# Fitting a helical minibinder to ribosomal protein uL5

A phenylalanine sits in a loop of the bacterial large ribosomal subunit protein uL5, offering an aromatic ring to a binder. The same site includes several strands, a hydrophobic patch and a few lysines. A 94-residue minibinder against it was changed in steps, each made on the best design so far, called the parent. All structures and binding outcomes here were computed, and none was measured in an experiment.

Target sequence: MATFKDQYQAVRRELKEELGLKSVEAAPRIIKVNLNVGAGAALNDGNYIEKIITDLRQIAGQQPIITKAKQSIAGFKLREGAPIGVAVTLRGNRMFDFLSRLVNVALPRVRDFQGIPPTGFDGHGNYTLGIKEHVVFPEISLENVEKTFGLSITIATNAGQDDLARALLAKLRFPFKQQ

Starting binder: DEENKEVARKIVKTVKKVLENGEVDDEEMNFILEVLVALVEAYIESDDEDDKEEIISQAITIIQELLGFLGFYGYDPKIIDLAKKIREELYKLQ

At the start, the binder's second helix lay against that loop residue, target Phe76, while its third helix met the strands and the hydrophobic patch.

## The Phe76 loop and the hydrophobic patch

Step 1 combined F31Y and E34P, and ranked far worse than the parent. Binder Phe31 had rested against target Ala39, Gly40, Leu43 and Phe76, whereas tyrosine kept only Ala39 and Gly40. Binder Glu34 had also leaned on Phe76, which proline merely grazed. Proline may have strained the helix, or the new hydroxyl may have suited its nonpolar surroundings poorly, but the effects could not be separated.

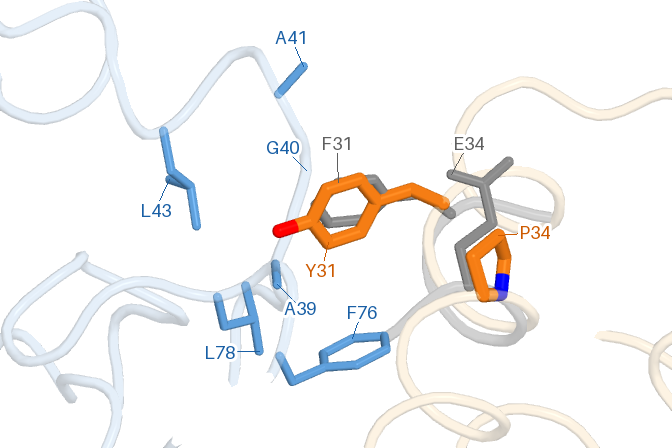
F31Y and E34P beside target Ala39, Gly40, Leu43 and Phe76, with old side chains in gray, new ones in orange and target residues in blue. These views use one predicted model apiece and draw its polar contacts as dashes; the text goes by what most predictions agree on, which may be fewer bonds.

Step 2, F72Y, had a strongly negative predicted effect. Binder Phe72 had nestled among target Leu107, Val110, Phe113, Ile116 and Leu129. With tyrosine, the binder could no longer be placed reliably. Burying a hydroxyl among such greasy side chains is usually costly, which may explain the drop.

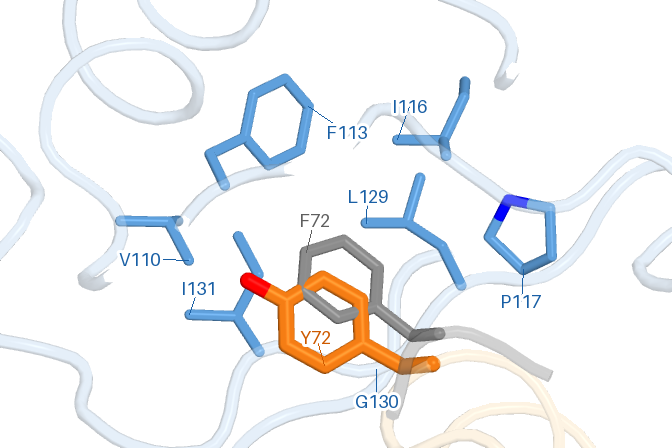
F72Y with target Val110, Phe113, Ile116 and Leu129.

Step 3 paired Q58Y with F72Y and scored far below the parent. Binder Gln58 had only brushed target Lys70, and the new binding arrangement was again uncertain. The tyrosine at 58 did not rescue F72Y, though its own effect remained unknown.

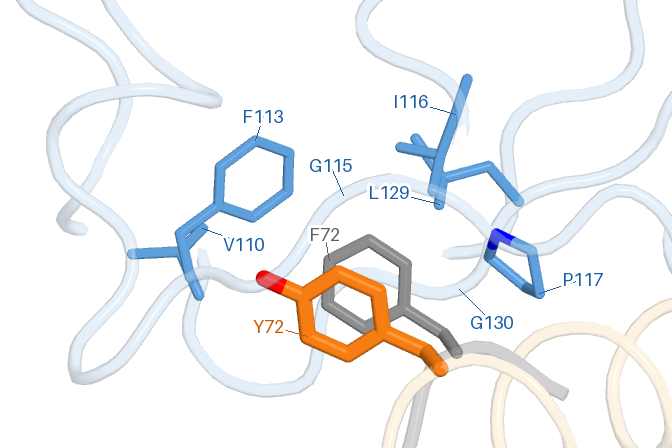
F72Y with target Val110, Phe113, Gly115 and Ile116.

## Around Lys132 and Phe76

Step 4, D26E, gave a much poorer predicted binder. Both aspartate and glutamate at this binder loop position formed a salt bridge with target Lys132, so the contacts did not explain the loss.

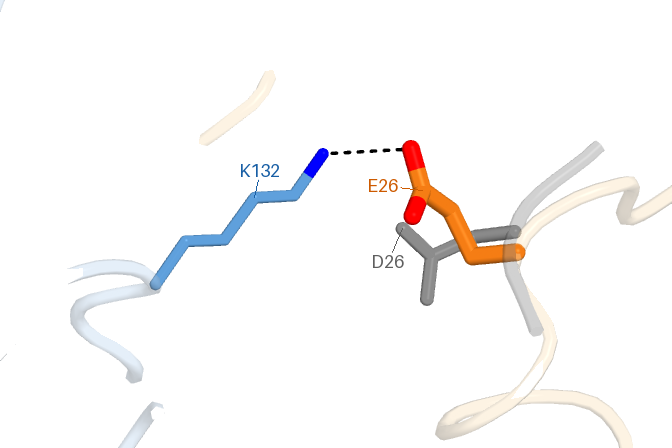
D26E beside target Lys132.

Step 5, E34I, ranked better and became the parent. Like glutamate before it, binder Ile34 lay against target Phe76, but a hydrocarbon side chain is plausibly a better partner for that ring. The surroundings adjusted too. Binder Phe31 traded Phe76 for target Ile84, binder Val35 left Phe76, and binder Glu28 gained a hydrogen bond to the backbone of target Gly150.

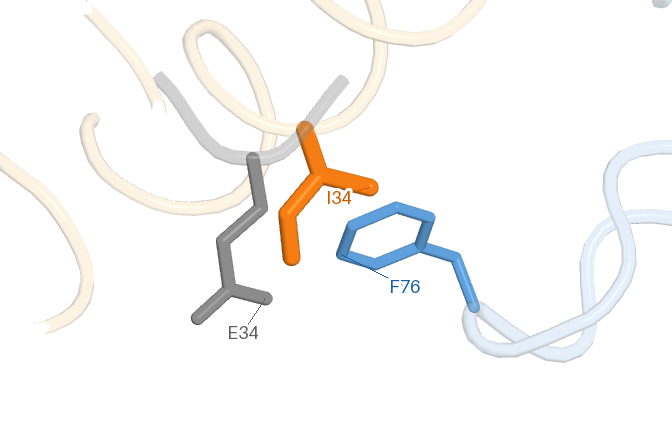
E34I beside target Phe76.

## The strand at Gly130 and its flanks

In step 6, G68W scored far below the new parent. Binder Gly68, in the third helix, had made a backbone-to-backbone hydrogen bond with target Gly130. Tryptophan lost that bond and met target Pro117 instead. The binder shifted, and its Glu65 lost a hydrogen bond to target Asn36. Glycine, having no side chain, probably let the helix approach the strand more closely than a bulky ring allowed.

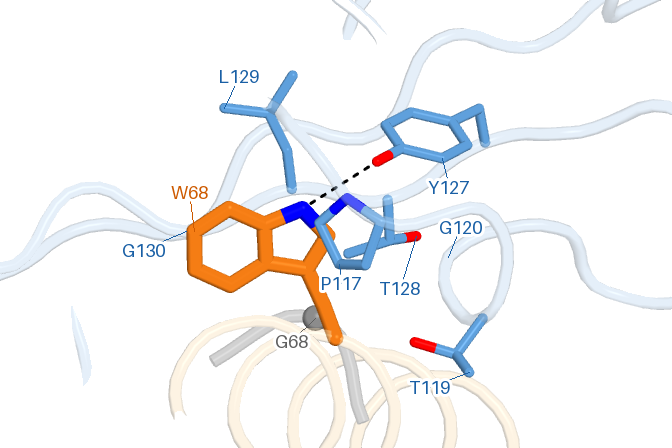
G68W with target Pro117, Thr128, Leu129 and Gly130.

The predicted effect of step 7, F31L, was negative. The binder's phenylalanine had spanned target Ala39, Gly40, Leu43 and Ile84, while leucine reached only Gly40. Hydrophobicity alone was apparently insufficient here, and the broad, flat ring seemed to matter.

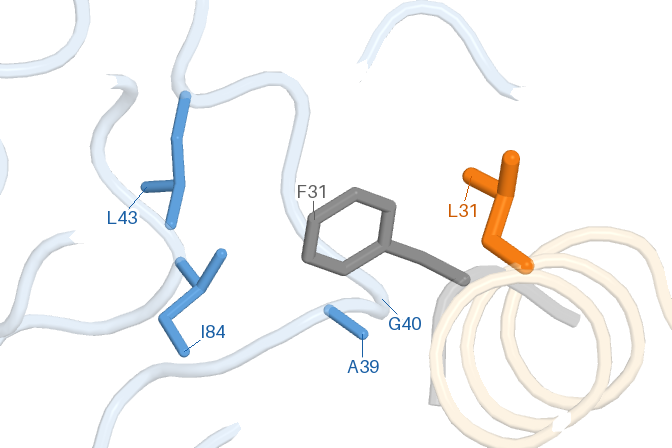
F31L with target Ala39, Gly40, Leu43 and Ile84.

Step 8, R87F, ranked worse. Binder Arg87, in the fourth helix, had only skimmed target Phe121 and Asp122. Phenylalanine settled against target Asp122 and His124, but elsewhere binder Phe31 lost target Ala39 and Ile84, and binder Glu28 lost its bond to target Gly150. Those losses may have outweighed the new contacts.

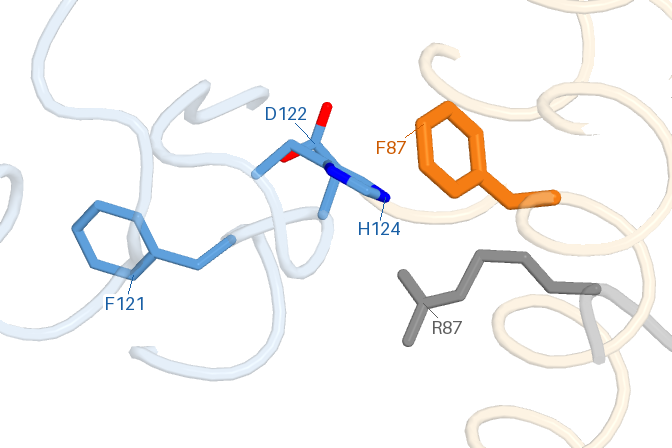
R87F with target Phe121, Asp122 and His124.

## The binder's first helix and the end of its third

Step 9, K13E, scored about level with the parent and was not kept. Neither side chain at this position in the binder's first helix made lasting contact with the target, which probably explains why reversing the charge mattered little.

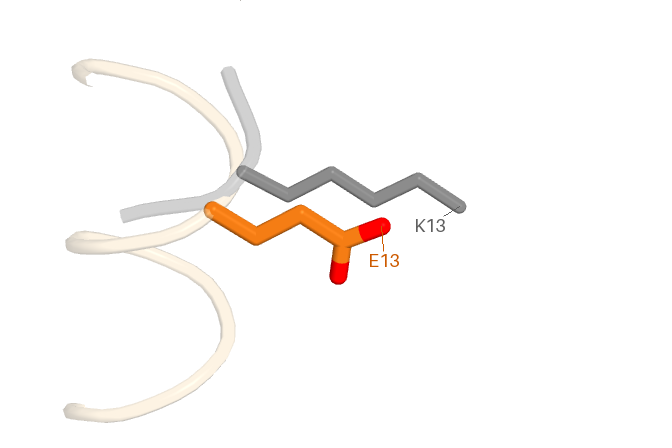
K13E on the binder, with no target residue near enough to draw.

Step 10, Y73E, produced a far poorer predicted binder. Binder Tyr73 had lain against target Ile131 and Lys132 and hydrogen-bonded to the lysine's backbone. Glutamate gained a salt bridge to Lys132 but gave up both the backbone bond and Ile131. Binder Gln64 also lost its bond to target Gly120. A charge pair seemed a poor exchange for what tyrosine's ring and hydroxyl could offer.

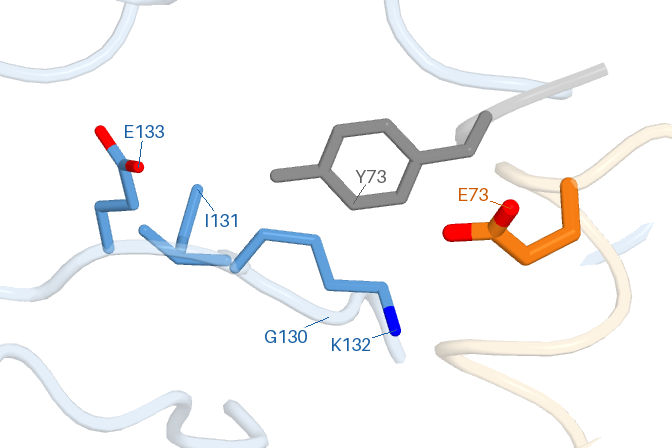
Y73E with target Gly130, Ile131, Lys132 and Glu133.

Step 11 brought L67I and G74N together and scored above the parent, so both were carried forward. Binder position 67 made only glancing contact with target Thr119, before and after. In the binder loop following the helix, Gly74 had had no regular partner, whereas Asn74 hydrogen-bonded to target Lys177. That bond is a plausible contributor, but neither substitution was tested alone.

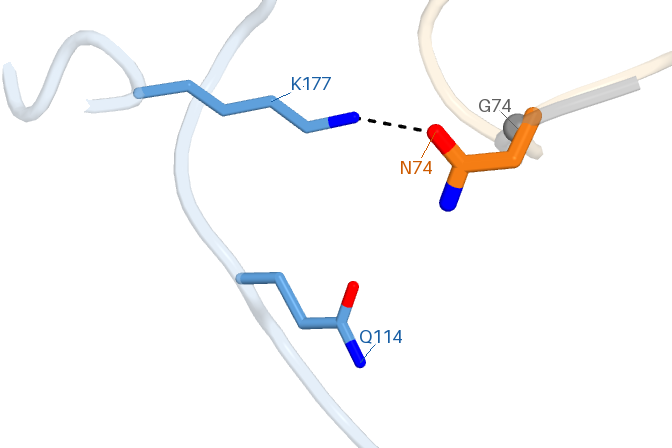
G74N with target Gln114 and Lys177.

## Polar contacts at Lys70 and Asp122

Step 12, D51I, had a negative predicted effect. Binder Asp51 had formed a salt bridge with target Lys70, while isoleucine scarcely reached target Gln71. Binder Phe31 and Val35 also came away from target Ile84, although Val37 and Ala38 of the binder gained contact with target Phe76. Unlike at position 34, the acid removed here had a charged partner, which may explain the different result.

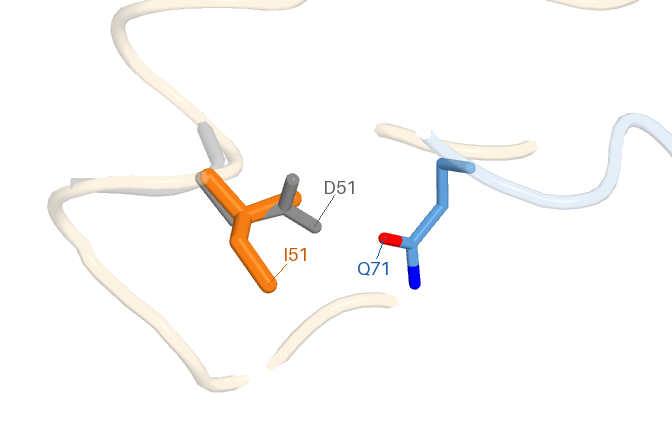
D51I near target Gln71, with the old binder laid onto the new pose.

Step 13, Y91R, yielded a better predicted binder, which became the parent. Binder Tyr91 had hydrogen-bonded to the backbone of target Asp122 and rested against target His124. Arginine kept the bond and lost the His124 contact. A positive charge near the aspartate might have helped, but the contacts themselves did not account for the gain.

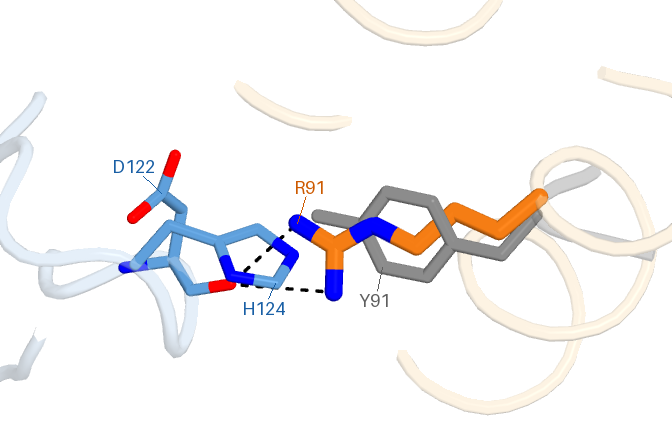
Y91R with target Asp122 and His124.

## The stretch from Gly130 to Lys132

Step 14 joined D26E with I67N and ranked far worse. Binder Glu26 retained the salt bridge to target Lys132 and also pressed against it, while binder Asn67 lost isoleucine's faint contact with target Thr119. D26E alone had scored far below an earlier parent, so it may have been responsible again. The share due to I67N was unknown.

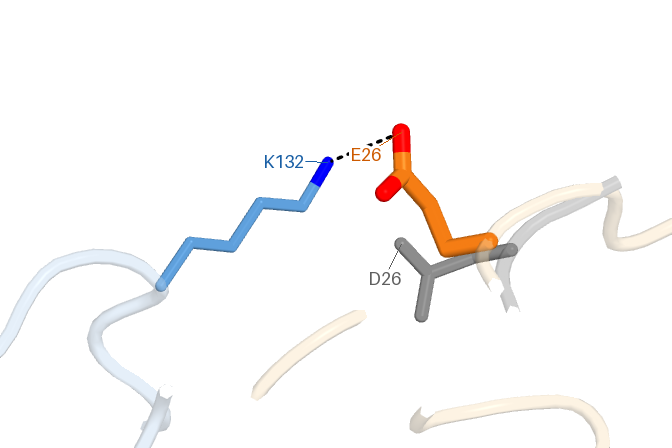
D26E next to target Lys132.

For step 15, F69I, the predicted effect was strongly negative. Binder Phe69 had covered target Gly130, Ile131, Lys132, Leu151 and Ser152. Isoleucine kept only Gly130, and neighboring binder Gly68 lost its backbone bond to that residue. The ring probably both bridged the strands and helped seat the helix.

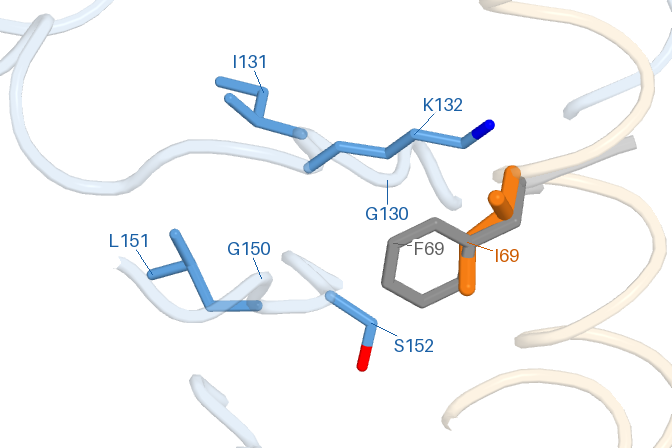
F69I with target Gly130, Ile131, Lys132, Leu151 and Ser152.

## The whole interface

The best design came from step 13 and carried E34I, L67I, G74N and Y91R. It ranked far better than the start, and its interface was predicted with confidence.

Final binder: DEENKEVARKIVKTVKKVLENGEVDDEEMNFILIVLVALVEAYIESDDEDDKEEIISQAITIIQELIGFLGFYNYDPKIIDLAKKIREELRKLQ

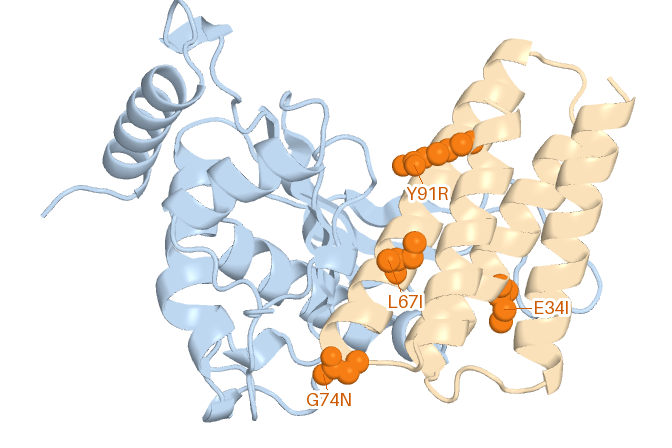
The final complex, with the target in pale blue, the binder in pale orange and side chains that differ from the start as orange spheres.

Against uL5, the predictions favored an interface built on the binder's third helix: Phe72 in the hydrophobic patch, Phe69 across the strands, Gly68 close against target Gly130, and Tyr73 bonded to the backbone of target Lys132. Binder Gln64 and Glu65 added hydrogen bonds but were never varied. On the second helix, the preference was for a broad nonpolar ring at 31 and hydrophobic isoleucine at 34, facing target Phe76.

Around that core, the predictions favored polar side chains: aspartates at binder positions 26 and 51 for the target's lysines, arginines at 87 and 91 near target Asp122, and, tested only alongside Ile67, asparagine at 74 for target Lys177. They disfavored a hydroxyl on the ring at 72, bulk at 68, aliphatic replacements at 31 and 69, glutamate at 26 or 73, and hydrophobic substitutions at 51 or 87.